A proline in a surface loop marked the binding site on the Knr4/Smi1-like domain-containing protein from Actinosynnema, and the starting nanobody gathered framework and loop residues around it. Every structure in this account was computed, and every judgment about binding was drawn from those models rather than from experiment.

Target sequence: MLEPELIAALERAVARYGRGTPVPARRLRDAGARLGIVVDPDYAHFAELFGACFVGVPVHAFGGSPLLEDVDVVALTLRFRDDGWPGVGNALVFGVDPAGNPLFLDLAGRVCTADHDLGGGVRVLAEGFAAFLARHAHD

Starting nanobody, numbered sequentially rather than by an antibody scheme: EVQLVESGGGLVQAGGSLRLSCVASGISKGHLYLAWYRQPPGNERDWVATIMGGLTFYADSVKGRFTVSRDNAKNTLYLQMNSLEPEDTATYYCWDLLRFIWGQGTLVTVSS

Modelled complex:
């Protein structure tokens, strides 16, 4: 569950960048089933509050927002899995970095990235989704 | 159908400038996650610059020399390249980060 201080920072970010459409909990469970995973609780909480948003970093879910094109999180995850990226087979890909590398949640709830082409393995960017958002959400 | 078409490449002397264009078609407004890559002869594609959510990002090797920008009315991404060096010689590609769609590329040759 996202902490109130982080939620307040995210509200300021979406006021600046645009808010998505809140996602019902059942749709997030269905997404998890389609991907063969349990959706991270903090990511699920984010999507239920804000939908798909750009908050200093792209966070895809379902639907779009003013600065985030409507590419749903299941389709995005499957594209990276189909393209053979390391680490994404049991993960949810919620975004991309500026170079097009995936930003994903692994089975342990860690936020990771990978580099497909340059000897890349999986790199852990944060120990949790909330910690990752806190680094990128600025007022 | 989404298509990306690059143009503006050519031969230029070191120290010179070029502006590349990438025209997107078959897409509604909001192609916010577009990037420039380049492929030097005999090498892999390297990331150059990205525009994402109104923010711009650059590889260290081009920072301060290259500027990425977007004209939303024309669905066009630009790469302004200044102070070109022979090491900038490459085929430059436009890339849609979310749809995994590449343009066909435009060749830039920088002579000494």
């Amino acid at each position: 569950m996202l902490e109130p201080e982080l939620i307040a920072a995210l509200e300021r970010a979406v006021a600046r960048y645009g808010r998505g459409t809140p996602v019902p909990a059942r749709r997030l469970r269905d997404a998890g089933a389609r991907l063969g995973i349990v959706v991270d609780p903090d990511y699920a909480h984010f999507a239920e509050l804000f939908g798909a948003c750009f908050v200093g970093v792209p966070v895809h879910a379902f639907g779009g927002s003013p600065l985030l094109e409507d590419v749903d999180v299941v389709a995005l995850t499957l594209r990276f899995r189909d393209d053979g990226w390391p680490g994404v087979g049991n993960a949810l890909v919620f975004g991309v970095d500026p170079a097009g590398n995936p930003l994903f949640l692994d089975l342990a709830g860690r936020v990771c990235t990978a580099d497909h082409d340059l000897g890349g393995g999986v790199r852990v960017l944060a120990e949790g989704f909330a910690a990752f958002l806190a680094r990128h959400a600025h007022d | 159908e989404v298509q990306l078409v690059e143009s503006g490449g050519g031969l230029v002397q070191a120290g010179g400038s070029l502006r590349l264009s990438c025209v997107a078609s078959g897409i509604s407004k909001g192609h916010l996650y577009l990037a420039w890559y380049r492929q030097p002869p005999g090498n892999e594609r390297d990331w150059v610059a990205t525009i994402m959510g109104g923010l711009t990002f650059y590889a260290d090797s081009v920072k301060g020399r290259f500027t990425v920008s977007r004209d939303n009315a024309k669905n066009t991404l630009y790469l302004q390249m200044n102070s070109l060096e022979p090491e900038d010689t490459a085929t430059y590609y436009c890339w849609d980060l979310l749809r995994f769609i590449w343009g066909q590329g435009t060749l830039v040759t920088v002579s000494s």

That proline, target P98, lay against binder W47, T50, F57 and L97, while binder Y37, W47 and T50 hydrogen-bonded to the backbone of its loop. CDR1 covered target L67 and L68, and CDR2 reached target F54. In CDR3, R99 formed a salt bridge with target E69, and F100 rested on target R79, F80 and D83. Each step modified the best design so far, called the parent.

The first step, L32Y/L98W, was computed to be unfavorable. In CDR1, L32 had touched target L67, but the tyrosine found no steady partner. In CDR3, the tryptophan kept target V71 and reached L76, while giving up H60 and V96. The backbone hydrogen bond to target R79 passed to binder R99. Either ring may have been too bulky for a leucine's place.

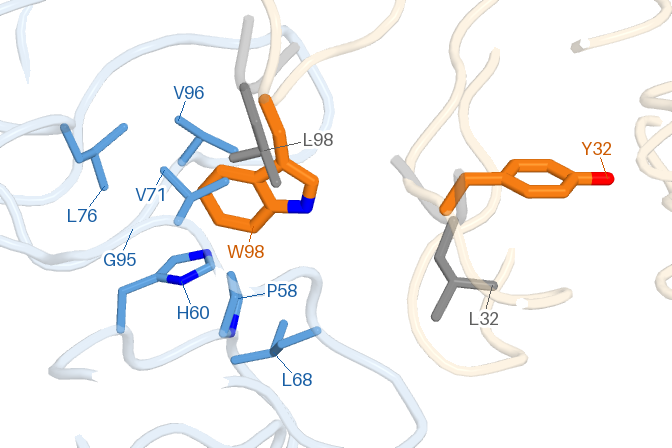
L98W and L32Y near target H60, L68, V71 and L76, with old side chains in gray, new ones in orange and target residues in blue. Throughout, dashed lines are the polar contacts of just the one model drawn; some don't hold up in repeat predictions, and the text doesn't count them.

F57Y, in CDR2, came out ahead in the prediction and was carried forward. Both rings lay against target P98, and binder M52 now joined them there. The added hydroxyl made no evident hydrogen bond to the target, so the benefit may have come from a closer fit around the proline.

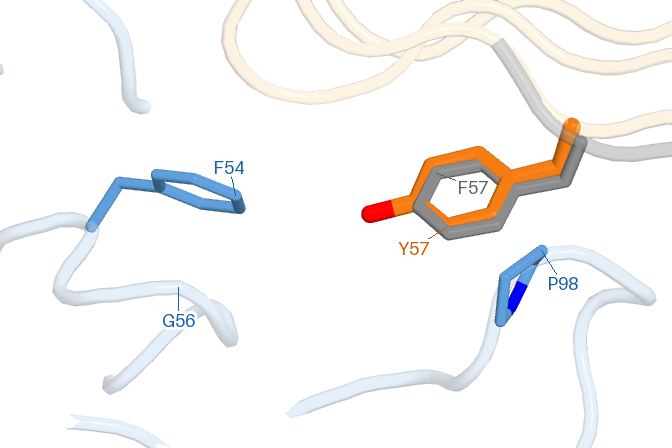
F57Y beside target F54, G56 and P98.

G30P/L32K/Y33F/L55V gave a poorer predicted binder. Binder position 30 still only grazed target E69, and valine at 55 still met target F54. The lysine gained a hydrogen bond to the backbone of target P66 but left L68, and positions 32 and 33 lost their hydrogen bonds to target L67 and E69. A looser hold by CDR1 was a plausible cause, though no substitution was isolated.

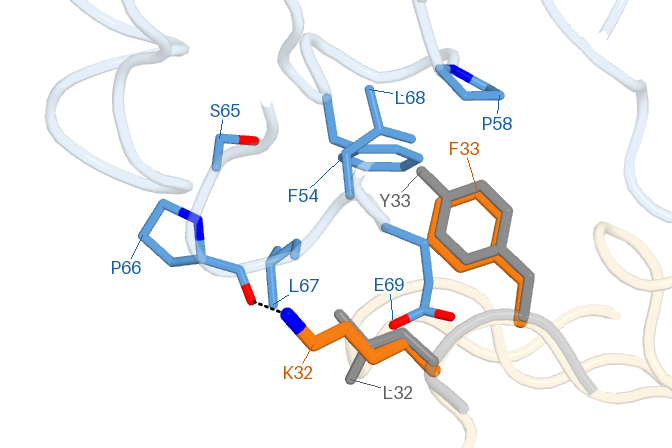
Y33F and L32K with target F54, P58 and the stretch from S65 to E69.

F100N, in CDR3, was predicted to be harmless but no improvement, so the parent stood. Asparagine stayed against target R79, left F80 and hydrogen-bonded to D83, while the backbone of binder L97 gained a hydrogen bond to target R79. Polar contacts seemed to offset the lost aromatic surface.

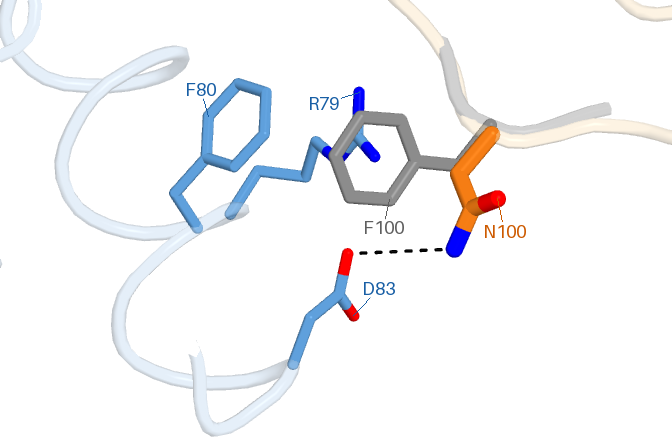
F100N beside target R79, F80 and D83.

With K29R/L55I, the design ranked worse. Binder K29 had formed a salt bridge with target D70, which arginine did not maintain despite its equal charge. Isoleucine at 55 remained on target F54. The cost could have come from the missing ion pair or from branching closer to the backbone at 55.

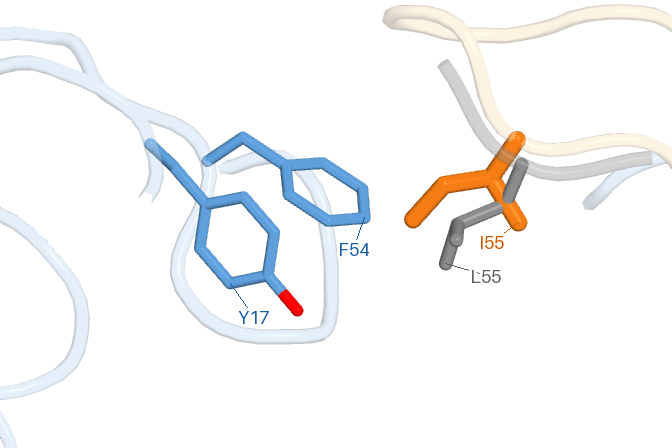
L55I beside target Y17 and F54.

K29R/Y33F/G53I/G54D was computed to be favorable and became the parent. The CDR2 glycines had offered the target very little. Now I53 lay against target Y17, F54 and L67, while D54 formed a salt bridge with target R16 and both touched and hydrogen-bonded to Y17. Binder F33 lost the hydrogen bond to target L67 but reached F54, and R29 again let go of target D70. Since K29R and Y33F had each appeared in poorer designs, the new CDR2 contacts were the likeliest source of the gain, although the step did not separate the four.

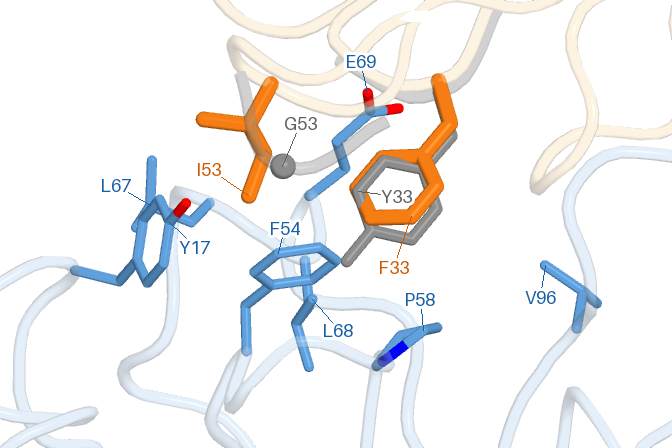
Y33F and G53I among target Y17, F54, P58, L67 and L68.

H31L, in CDR1, left the prediction about level and was set aside. The backbone of H31 had hydrogen-bonded to target E69, whereas leucine made no lasting contact, and binder L32 lost its bond to E69 too. New contacts from binder M52 to target P58 and from binder F100 to target L76 may have compensated.

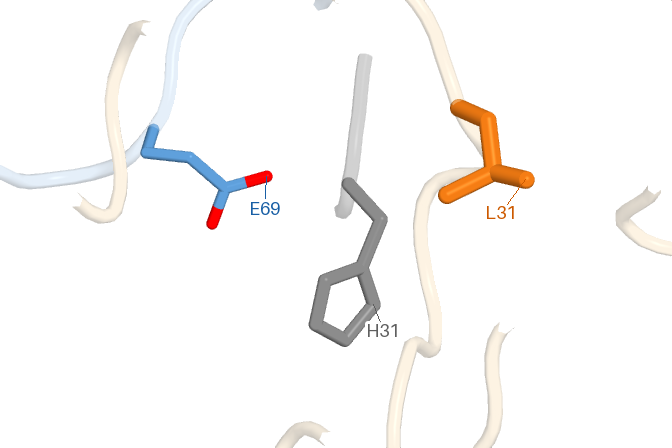
H31L near target E69.

L55W was predicted to be harmful. Tryptophan kept the leucine's contact with target F54 and added packing and a hydrogen bond to Y17. However, binder D54 no longer lay against Y17, and binder L32 lost its backbone bond to target E69. The large ring may have competed with its neighbor for the same tyrosine.

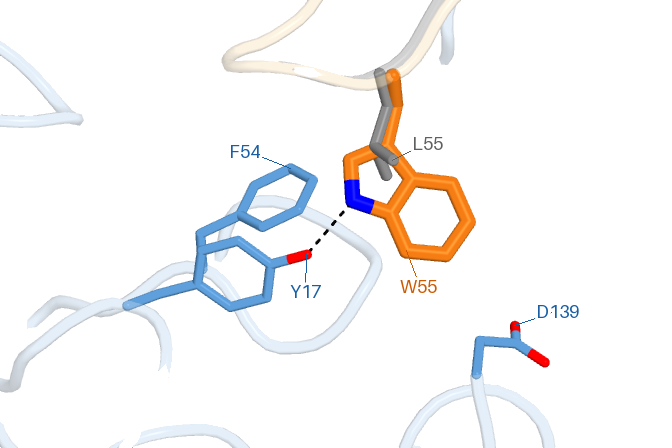
L55W with target Y17, F54 and D139.

I53V/D54G/D96I/L97T came out far behind in the prediction. Valine preserved the partners of I53, but glycine at 54 abandoned target R16 and Y17. In CDR3, threonine at 97 touched target V96 in place of G100, and D96I removed a negative charge close to target E69. Any relief from that repulsion was evidently outweighed. The lost salt bridge was a natural suspect, but the CDR3 substitutions could have shared the blame.

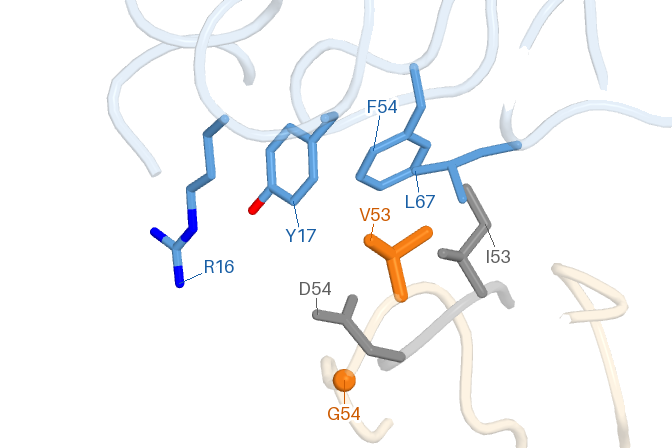
I53V and D54G beside target R16, Y17, F54 and L67.

I53A/F100L ranked about even with the parent and was not kept. Alanine still met target Y17 and F54 but fell short of L67, and leucine held target R79 without F80. Elsewhere, binder L55 reached target G56 and binder W95 reached target G100, suggesting that the interface could settle around smaller side chains.

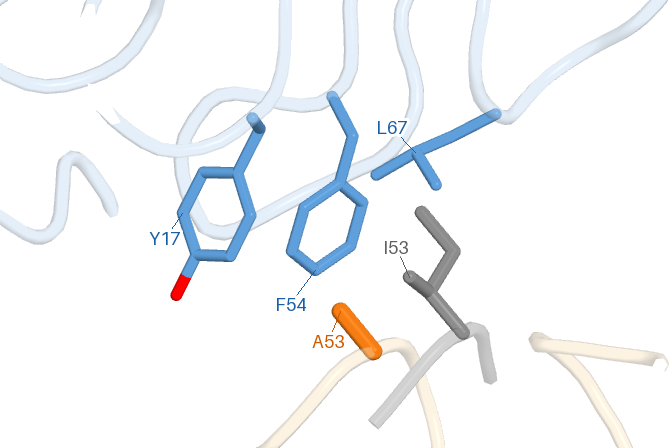
I53A with target Y17, F54 and L67.

F100N, tried on the present parent, made a far poorer predicted binder. Where phenylalanine had covered target R79 and F80, asparagine had no stable contact. The nanobody shifted on the target, and binder W47 lost its hydrogen bond to the backbone of target P98. The same substitution had been harmless earlier, so its effect appeared to depend on the surrounding sequence.

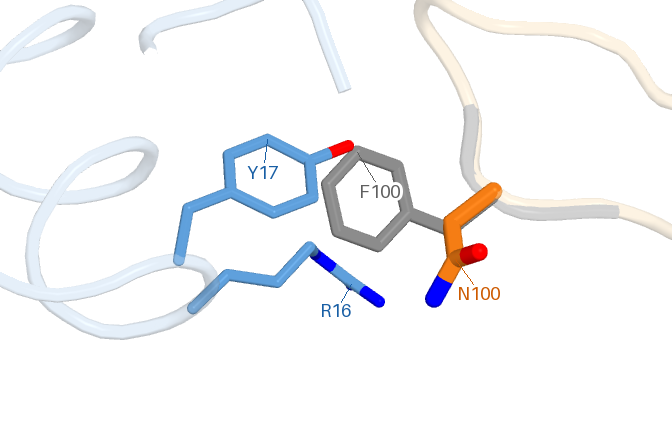
F100N, with the old binder superimposed on the new pose and target R16 and Y17 drawn.

F33M/F100L was computed to be unfavorable. Methionine retained target F54 and L68 but lost P58 and the backbone bond to E69, while leucine again touched only target R79. Because F100L had been tolerated alongside I53A, suspicion fell on position 33, where a flexible chain may have replaced a flat ring poorly.

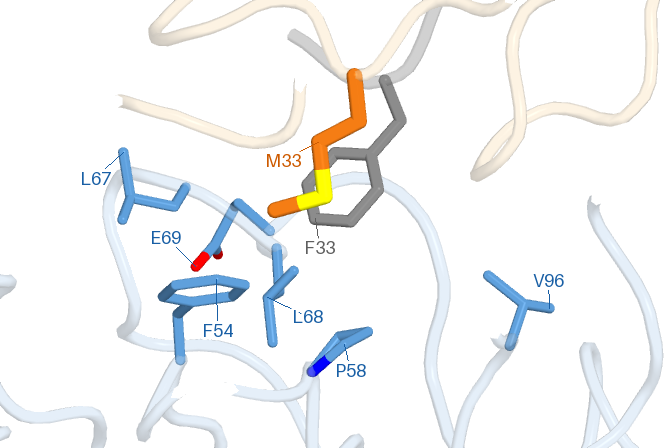
F33M among target F54, P58, L68 and E69.

I53F was neutral in the prediction, and the parent was retained. The ring met target Y17, F54 and L67, just as isoleucine had. Binder G30 and H31 gained backbone hydrogen bonds to target P66 and L67, while binder L32 lost its packing on target L67 and its bond to E69. Position 53 seemed to accept nonpolar side chains of very different sizes.

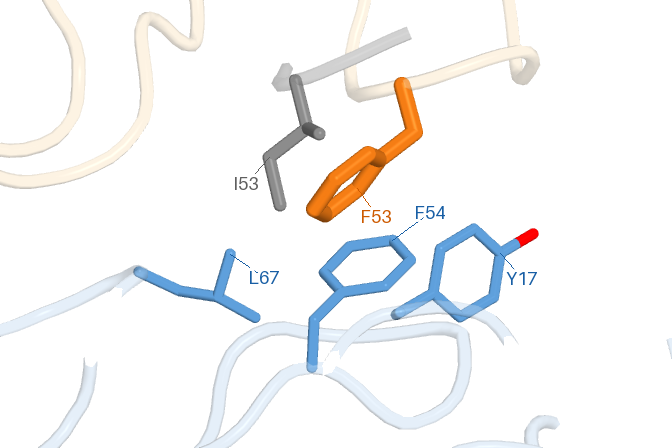
I53F beside target Y17, F54 and L67.

G30P also ranked level with the parent and was not adopted. Proline, like glycine, only brushed target E69. Restricting the backbone at this point in CDR1 apparently did little to the fit.

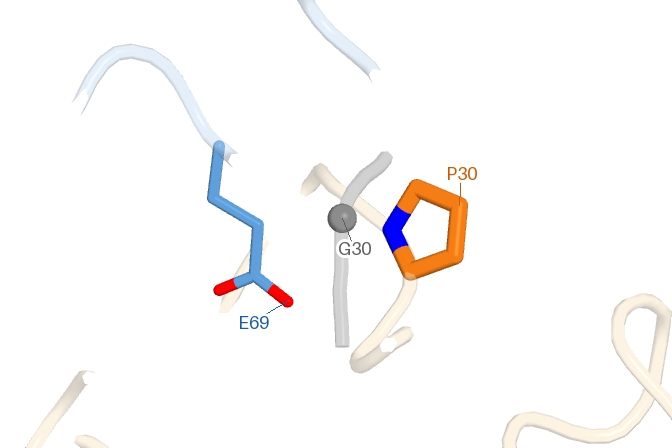
G30P near target E69.

H31L/F100N came out ahead in the prediction, and both substitutions were kept. Leucine gave up the backbone bond to target E69, and asparagine stayed on target R79 without F80. Binder L97 gained a backbone hydrogen bond to R79, binder W95 reached target G100, and binder M52 regained target P58. On this same parent, H31L alone had been neutral and F100N alone very harmful, so the benefit belonged to the pair. The contacts did not explain why they worked together.

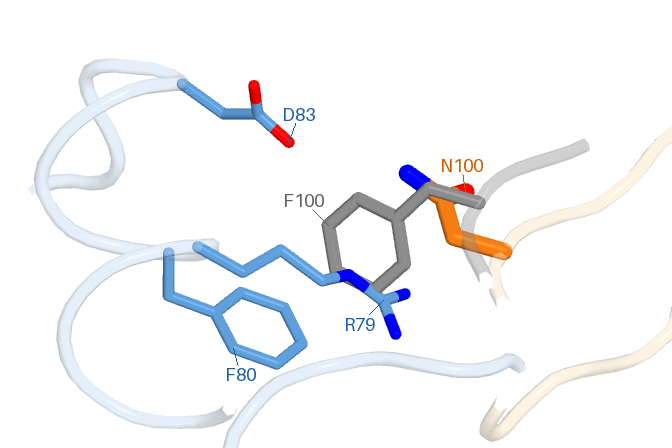
F100N with target R79, F80 and D83.

This design was the best overall and a far better predicted binder than the start. It carried K29R/H31L/Y33F/G53I/G54D/F57Y/F100N, and its interface was modelled with confidence. In that model, binder R29 touched target P66 and did form a salt bridge with D70.

Final sequence: EVQLVESGGGLVQAGGSLRLSCVASGISRGLLFLAWYRQPPGNERDWVATIMIDLTYYADSVKGRFTVSRDNAKNTLYLQMNSLEPEDTATYYCWDLLRNIWGQGTLVTVSS

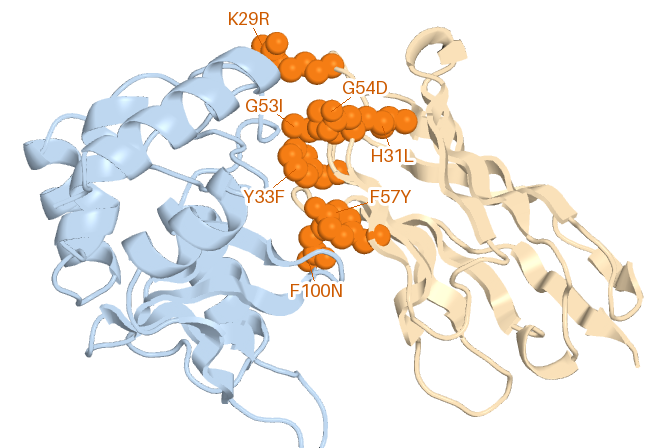
The whole final complex, with the target in pale blue, the binder in pale orange and side chains that differ from the start as orange spheres.

The predictions favored a binder that enclosed target P98 and A99, with Y37, W47 and T50 bonding to their backbone and tyrosine rather than phenylalanine at 57. The nonpolar patch of target F54, P58 and L68 was best served by an aromatic ring at binder 33, together with M52 and L55. Beside it, the better designs placed a nonpolar side chain at 53 and an aspartate at 54, facing target R16 and Y17. In CDR3, they kept L97 and L98, whose backbones bonded to target R79, and R99 opposite target E69.

Designs fared worse in the predictions whenever they replaced the binder's leucine at 32, 55, 97 or 98, removed the ring at 33 or gave up D54, although among these only L55W was tested alone. Binder position 100 called for the most care: once the substitutions at 29, 33, 53 and 54 were in place, asparagine there was favored only with leucine at 31.